The target is signal peptidase I from Candidatus Levybacteria.

Target sequence: MIPLFRFKISGHSMEPTIQNGQTVLVSSIPYFFSKPKIGDVVAFKKDNKVLIKRIGKIDGKKYFVSGDNKEDSMDSRKFGWLTKKDILGKVIL

Starting binder sequence: KIPDKQVKKAKKKVRKEVAKKVAEVLEKGEENASEFEQALLNFVFKQLKKVAGIPKKKMKKELLKALNKGDEDGAYDILSKRLKKVFKSFNPDQ

Folding the sequences together gives this model.
């Protein structure tokens, strides 16, 4: 568990919200005392990669994530729902 | 690059939220803590020992002394101050 880290965005899937090359701040700590919510931007592991997407839907303990740039995003529309264990943290800045 | 001033502000906000929640959990009693609340306590006390050199037993004694007097704000203040070193040690570039 990494309590706080910077992450440089590579790609266009979160545009216009987060630009290619922009750095964000991610923390795992908020999810110790609250569940991920719709609208949160999260870092998660998928196929040994770290990705940044927005939670769009929640079904029980499963989370559907999508990029803000719908036309250029590999997200839950392709790889399905996440569980809490996949989520590394919340983008807090 | 995110400015260091903004990172410090974000860390301070999270630190205060953590301190408030830990004080609340301890006030109601650890035996009543949810699975998530127990994980938070374990994380916080492990970090205090690792980074600040404060053994769990000593930290709990200090906090419970305040809580037994009904001083939840005092317990929060103690935790907030002790956690400063822990949160300072979180290096987002590592």
């Amino acid at each position: 568990m990494i309590p706080l880290f910077r992450f440089k965005i590579s790609g266009h899937s979160m545009e216009p919200t987060i630009q290619n090359g922009q750095t964000v701040l991610v923390s795992s700590i908020p999810y110790f005392f609250s569940k991920p919510k719709i609208g949160d931007v999260v870092a998660f592991k998928k196929d040994n990669k770290v990705l940044i997407k927005r939670i769009g839907k929640i079904d029980g303990k499963k989370y559907f994530v999508s990029g803000d740039n719908k036309e250029d995003s590999m997200d839950s529309r392709k790889f399905g729902w996440l569980t809490k264990k996949d989520i590394l943290g919340k983008v807090i800045l | 690059k995110i400015p260091d001033k903004q990172v410090k502000k974000a860390k301070k906000k999270v630190r205060k939220e953590v301190a408030k929640k830990v004080a609340e959990v301890l006030e109601k009693g650890e035996e009543n803590a949810s699975e998530f609340e127990q994980a938070l306590l374990n994380f916080v006390f492990k970090q205090l020992k690792k980074v600040a050199g404060i053994p769990k037993k000593k930290m709990k004694k200090e906090l419970l002394k305040a809580l037994n007097k009904g001083d939840e704000d005092g317990a929060y203040d103690i935790l907030s101050k002790r956690l400063k070193k822990v949160f300072k040690s979180f290096n987002p570039d590592q």

Every structure and outcome here reflects a computational model's view of the interface, and none was measured in a lab.

## Trial 1: P3->T + E17->R

In the starting binder, loop residue P3 had no steady target contact, while E17 in helix 1 lay against target F33. With P3->T + E17->R, predicted affinity rose, and this design became the baseline. T3 grazed target R6, and R17 still rested on target F33. Binder F36 gained target S34, while binder F90 and P92 lost some packing. Removing a carboxylate beside an aromatic ring may have helped, but neither edit was tested separately.

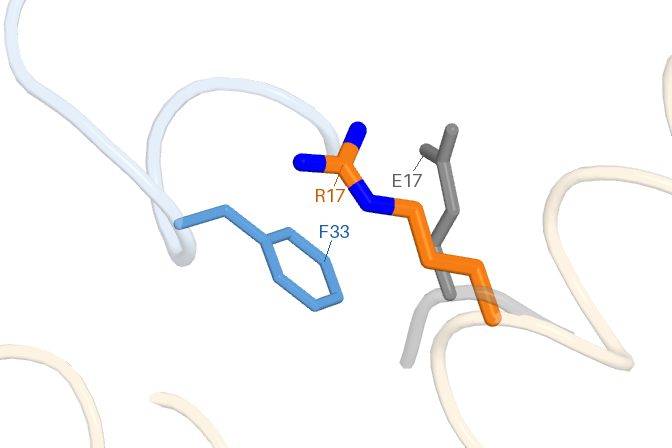
E17->R beside target F33, with the old side chain in gray, the new one in orange and the target in blue. The close-ups each come from a single predicted structure, whose polar contacts are dashed; the discussion ignores those that don't recur across predictions.

## Trial 2: L40->Y + D93->E

Binder L40 in helix 2 sat against target F32 and F33, and loop residue D93 formed a salt bridge with target R6. L40->Y + D93->E gave a far poorer predicted binder, so the baseline stood. Neither new residue could be placed reliably. Tyrosine may have crowded the phenylalanines, or the longer acid may have fitted the salt bridge less well.

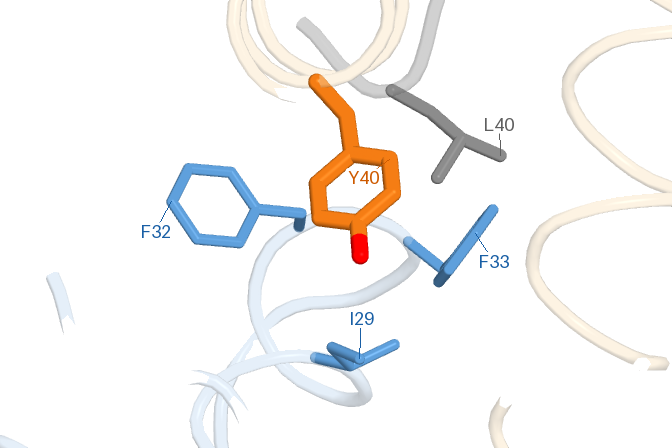
L40->Y with target I29, F32 and F33.

## Trial 3: K1->N

The binder's N-terminal lysine made no consistent contact with the target. The predicted effect of K1->N was positive, and the edit was carried forward. N1 hydrogen-bonded to the backbone of target T23, suggesting that a short amide could secure this end of the chain to the target strand better than a long, flexible lysine.

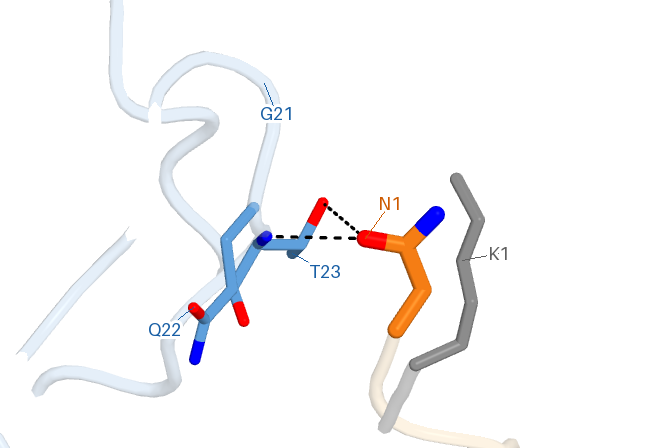
K1->N near target G21, Q22 and T23.

## Trial 4: F87->L

Binder F87, in helix 4, rested on target I29. Predicted affinity fell sharply with F87->L, and the edit was dropped. L87 met target P3 instead, and the surrounding packing shifted: binder V7 lost target L25, while binder V18 and F43 changed partners. The aromatic ring probably supplied bulk that held this hydrophobic cluster in register.

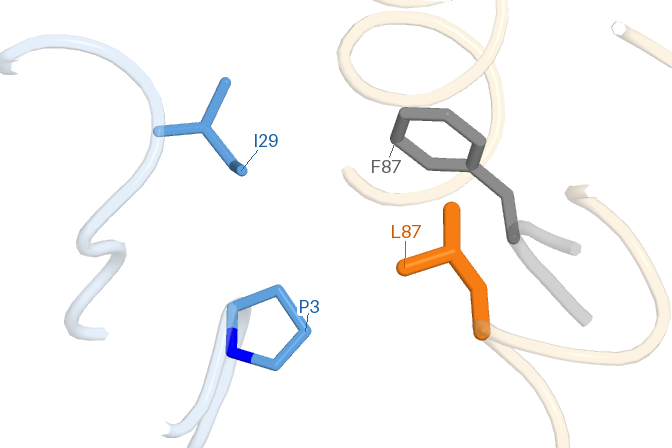
F87->L with target P3 and I29.

## Trial 5: A39->V + P92->L

Binder A39 in helix 2 touched target F32. P92, in the C-terminal loop, lay against target F5 and shared a backbone hydrogen bond with target R6. A39->V + P92->L made a poorer predicted binder than the baseline and was not kept. L92 retained the bond and contacted target L4, F5 and R6, but V39 had no steady partner, and binder I2 and V7 lost target L25. Either larger side chain could have nudged the binder out of position.

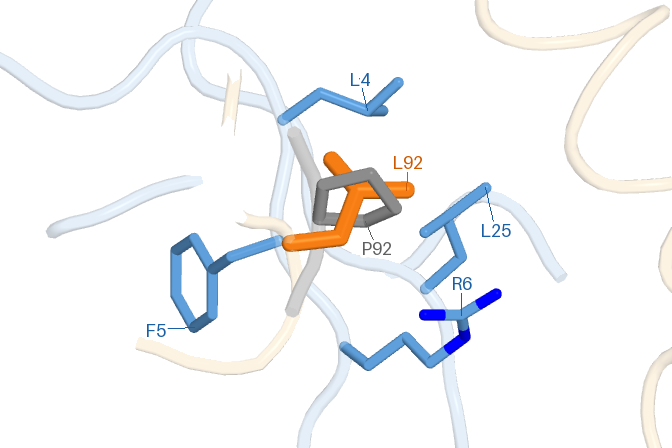
P92->L among target L4, F5, R6 and L25.

## Trial 6: R17->E + N91->D

Binder R17 leaned on target F33, and loop residue N91 only brushed target L4. The predicted effect of R17->E + N91->D was negative, leaving the baseline in place. Both acids kept the old contacts, and binder P92 added packing against target R6, so the contacts do not explain the decline. The shift toward negative charge at either site is a possible cause.

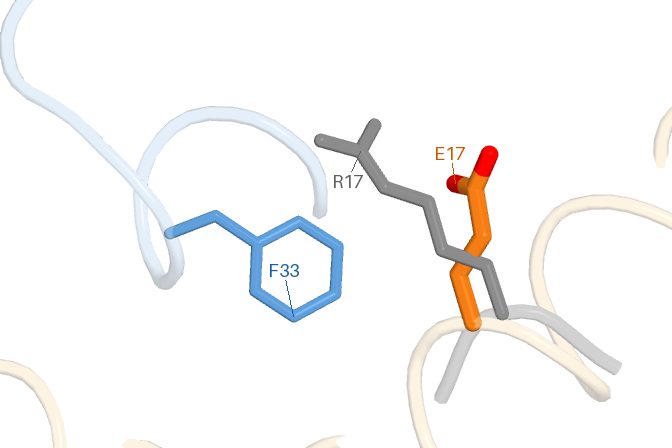
R17->E beside target F33.

## Trial 7: K21->L + L40->S

Binder K21 in helix 1 lay against target F33, while L40 contacted both target F32 and F33. With K21->L + L40->S, predicted affinity fell steeply, and both edits were discarded. L21 and S40 still touched target F33, but S40 traded packing on target F32 for a hydrogen bond to its backbone. Binder A39 also lost that ring, and binder R17 left target F33 and lay near the like charge of target K37. Poorer hydrophobic cover of F32 is a plausible cause, though K21->L may have contributed.

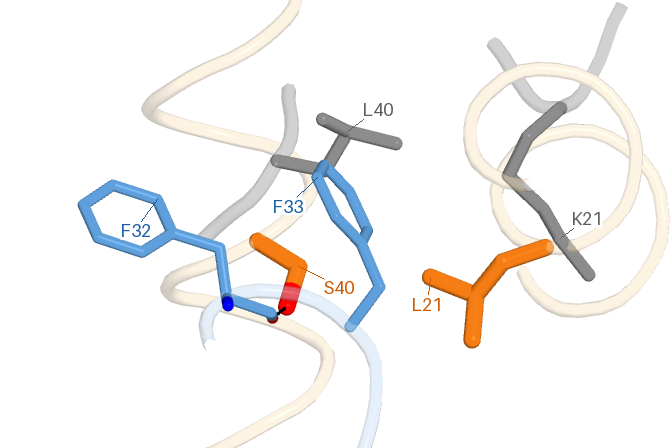
K21->L + L40->S with target F32 and F33.

## Trial 8: N1->F

Binder N1 held a hydrogen bond to the backbone of target T23. N1->F produced a poorer predicted binder, so asparagine stayed. F1 only skimmed target Q22, and binder V7 lost target L25. A phenyl ring cannot replace the amide's hydrogen bond, which supports a polar role for this position.

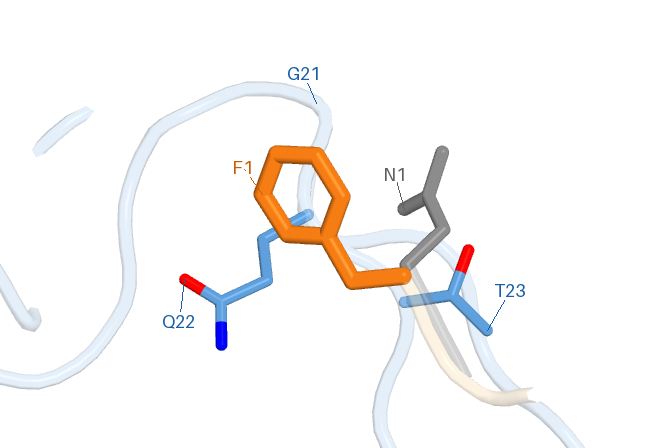
N1->F near target G21, Q22 and T23.

## Trial 9: A39->S

The methyl group of binder A39 sat against target F32. A39->S had a negative predicted effect and was not retained. S39 touched the same ring, so no lost contact accounts for the result. A hydroxyl is probably harder to bury there, because it gives up water without an obvious replacement partner.

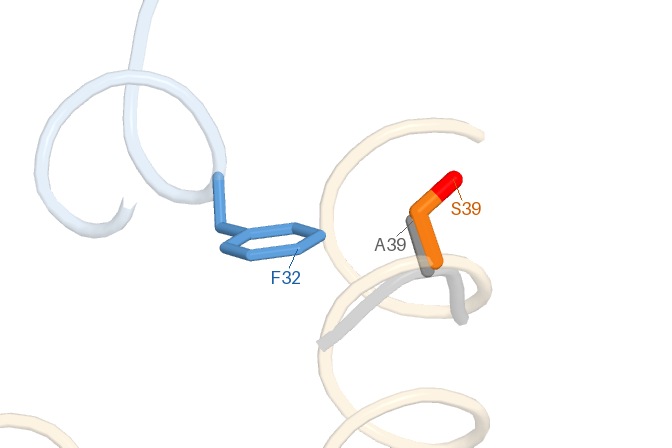
A39->S against target F32.

## Trial 10: V14->Y + F36->N

Binder V14 in helix 1 touched target I29, and F36 in helix 2 spread across target F32, S34 and K35. V14->Y + F36->N gave a far better predicted binder, which became the baseline. Y14 kept target I29 and also reached target P30 and I92, whereas N36 contacted only target F32. Binder P92 regained packing on target R6, and binder F43 lost target I29. A larger residue at 14 may have filled space that valine left open, but removing the ring at 36 could also have eased the fit.

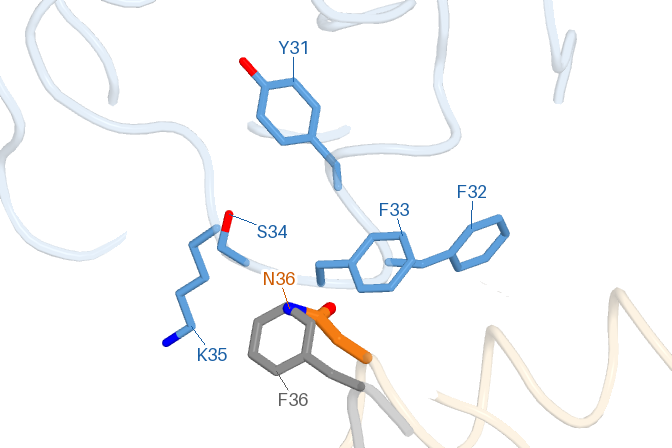
F36->N alongside target Y31, F32, F33, S34 and K35.

## Trial 11: E37->L

Binder E37, in helix 2, made only glancing contact with target F32. The predicted effect of E37->L was strongly negative, and glutamate was retained. L37 was just as peripheral, and binder L40 even gained target F33, so the contacts offer no explanation. Perhaps the charge helped to orient the helix by favoring solvent on that side.

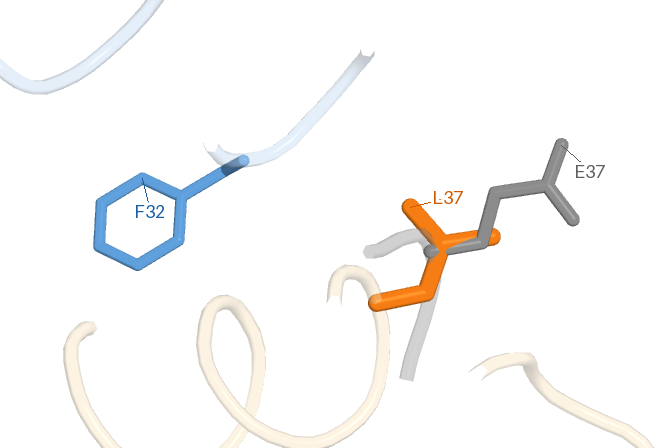
E37->L near target F32.

## Trial 12: P92->W

Binder P92 nestled against target F5 and R6, pairing with the latter's backbone. Predicted affinity fell with P92->W, and the baseline was unchanged. W92 lay on target L4, while binder Q94 took over the F5 contact and the backbone bond. Target R6 lost both its hydrogen bond with binder I2 and its salt bridge with binder D93. The bulky indole seems to have shifted the tail's register along the strand.

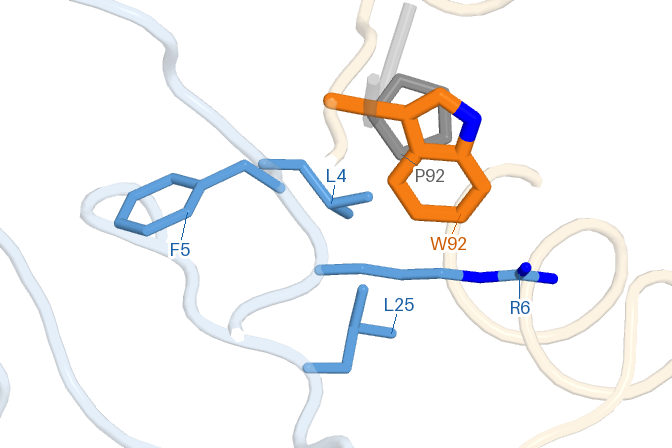
P92->W among target L4, F5, R6 and L25.

## Trial 13: Y14->L

Binder Y14 spanned target I29, P30 and I92. Y14->L left predicted affinity about the same, and the baseline kept tyrosine. L14 held target I29 and P30 without reaching I92. A sizeable hydrophobic side chain therefore appeared sufficient, with little need for the ring or its hydroxyl.

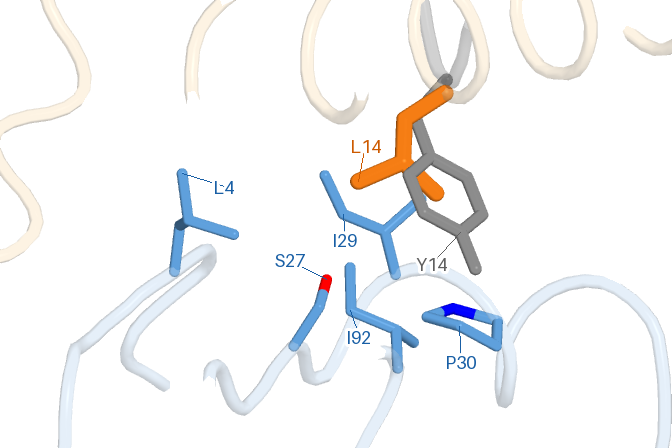
Y14->L with target L4, S27, I29, P30 and I92.

## Trial 14: L40->E + F87->Y

Binder L40 pressed against target F32, and binder F87 against target I29. The design carrying L40->E + F87->Y was a much poorer predicted binder and was set aside. The placement of both new residues was too uncertain to read contacts from. Each edit put a polar group at a hydrophobic contact, and either could have been costly.

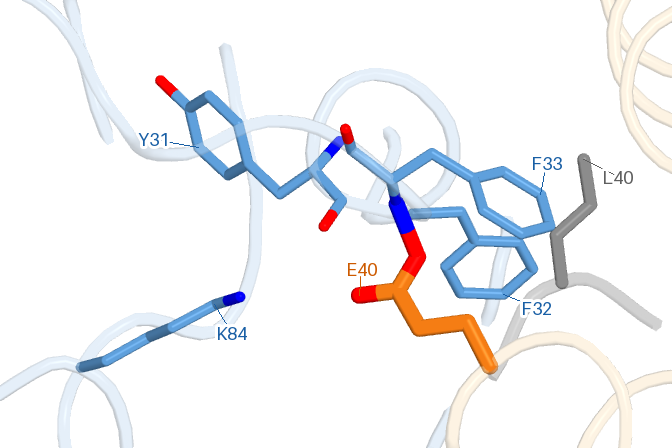
L40->E with target Y31, F32, F33 and K84.

## Trial 15: R17->G

Binder R17 lay along target F33. The predicted effect of R17->G was roughly neutral, and arginine remained in the baseline. G17 scarcely reached the ring, so arginine's packing apparently added little. Read with trials 1 and 6, this suggests that avoiding glutamate mattered more than having arginine, or that the accompanying edits drove those outcomes.

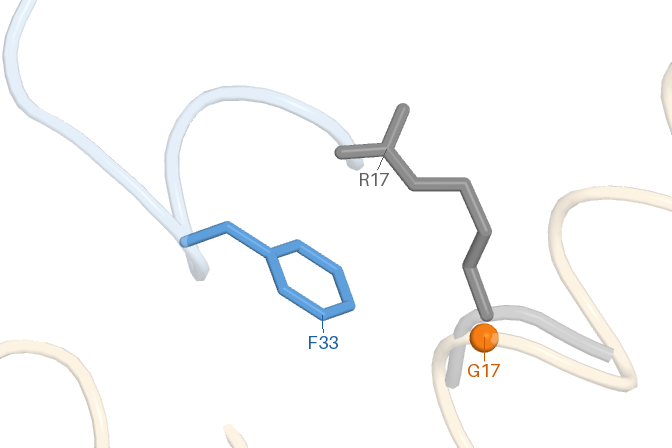
R17->G beside target F33.

## Trial 16: I2->E + V7->E

Binder I2, in the N-terminal loop, lay among target R6, T23, V24, L25 and L93, with its backbone hydrogen-bonded to R6. V7 in helix 1 also touched target L25. Predicted affinity fell a long way with I2->E + V7->E, and neither edit was kept. E2 had no stable contact, while E7 formed a salt bridge with target R6 in a shifted pose. That ion pair probably could not repay the lost hydrophobic burial on the target's strands.

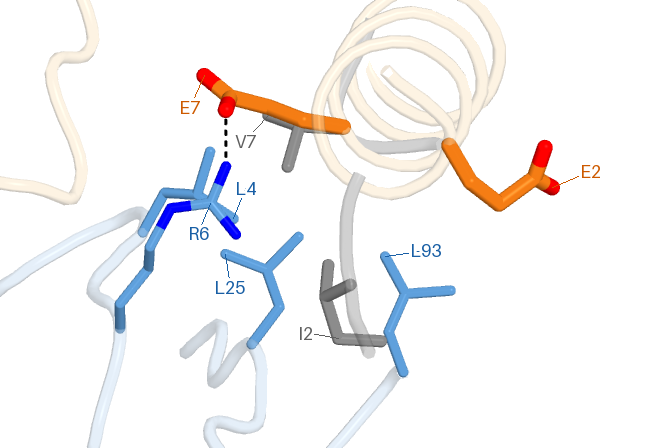
I2->E + V7->E with target L4, R6, L25 and L93, the old binder superimposed on the new pose.

## Trial 17: R17->K + P92->F

Binder R17 contacted target F33, and P92 sat against target F5 and R6, with its backbone bond to R6. R17->K + P92->F yielded a poorer predicted binder, so the baseline held. K17 kept target F33, and F92 kept the backbone bond but lost the packing. As with tryptophan, binder Q94 moved onto target F5 and R6, and binder I2 lost its hydrogen bond. Since position 17 tolerated glycine, the ring at 92 is the likelier cause.

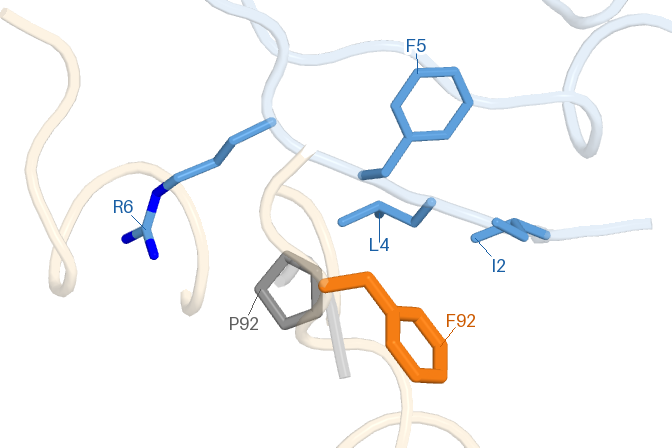
P92->F among target I2, L4, F5 and R6.

## The best design

The design from trial 10 ranked best overall, carrying K1->N + P3->T + V14->Y + E17->R + F36->N. It was a far better predicted binder than the start, with a confidently modelled interface.

Final sequence: NITDKQVKKAKKKYRKRVAKKVAEVLEKGEENASENEQALLNFVFKQLKKVAGIPKKKMKKELLKALNKGDEDGAYDILSKRLKKVFKSFNPDQ

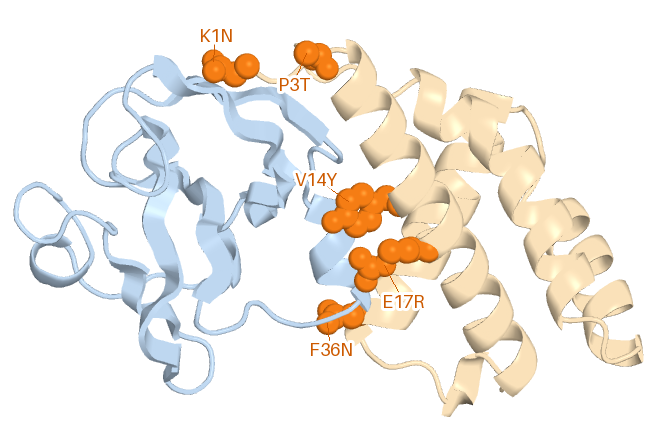
The final complex, with the target in pale blue, the binder in pale orange and side chains that differ from the start as orange spheres.

## What this target wants

The predictions favor hydrophobic cover of the target helix from I29 to F33. On the binder, that means tyrosine or leucine at 14 against target I29 and P30, phenylalanine at 87 against target I29, and alanine at 39 with leucine at 40 against target F32. Leucine at 87 and serine at 39 were each unfavorable alone. Every replacement of binder L40 fared far worse, though always alongside another edit. Binder N36 belongs to the best combination, but its own contribution was never isolated.

Along the target's strands, the predictions favor a hydrogen-bonding asparagine at binder position 1 for target T23, and aliphatic residues at 2 and 7 over target L25. Compact binder P92 suits the backbone pairing with target R6, whose charge is met by binder D4 and D93.

They argue against acids at binder positions 2 and 7 together, aromatic rings at 1 or 92, and leucine in place of binder E37, despite its marginal contact. Binder position 17 appears permissive, with glutamate the possible exception.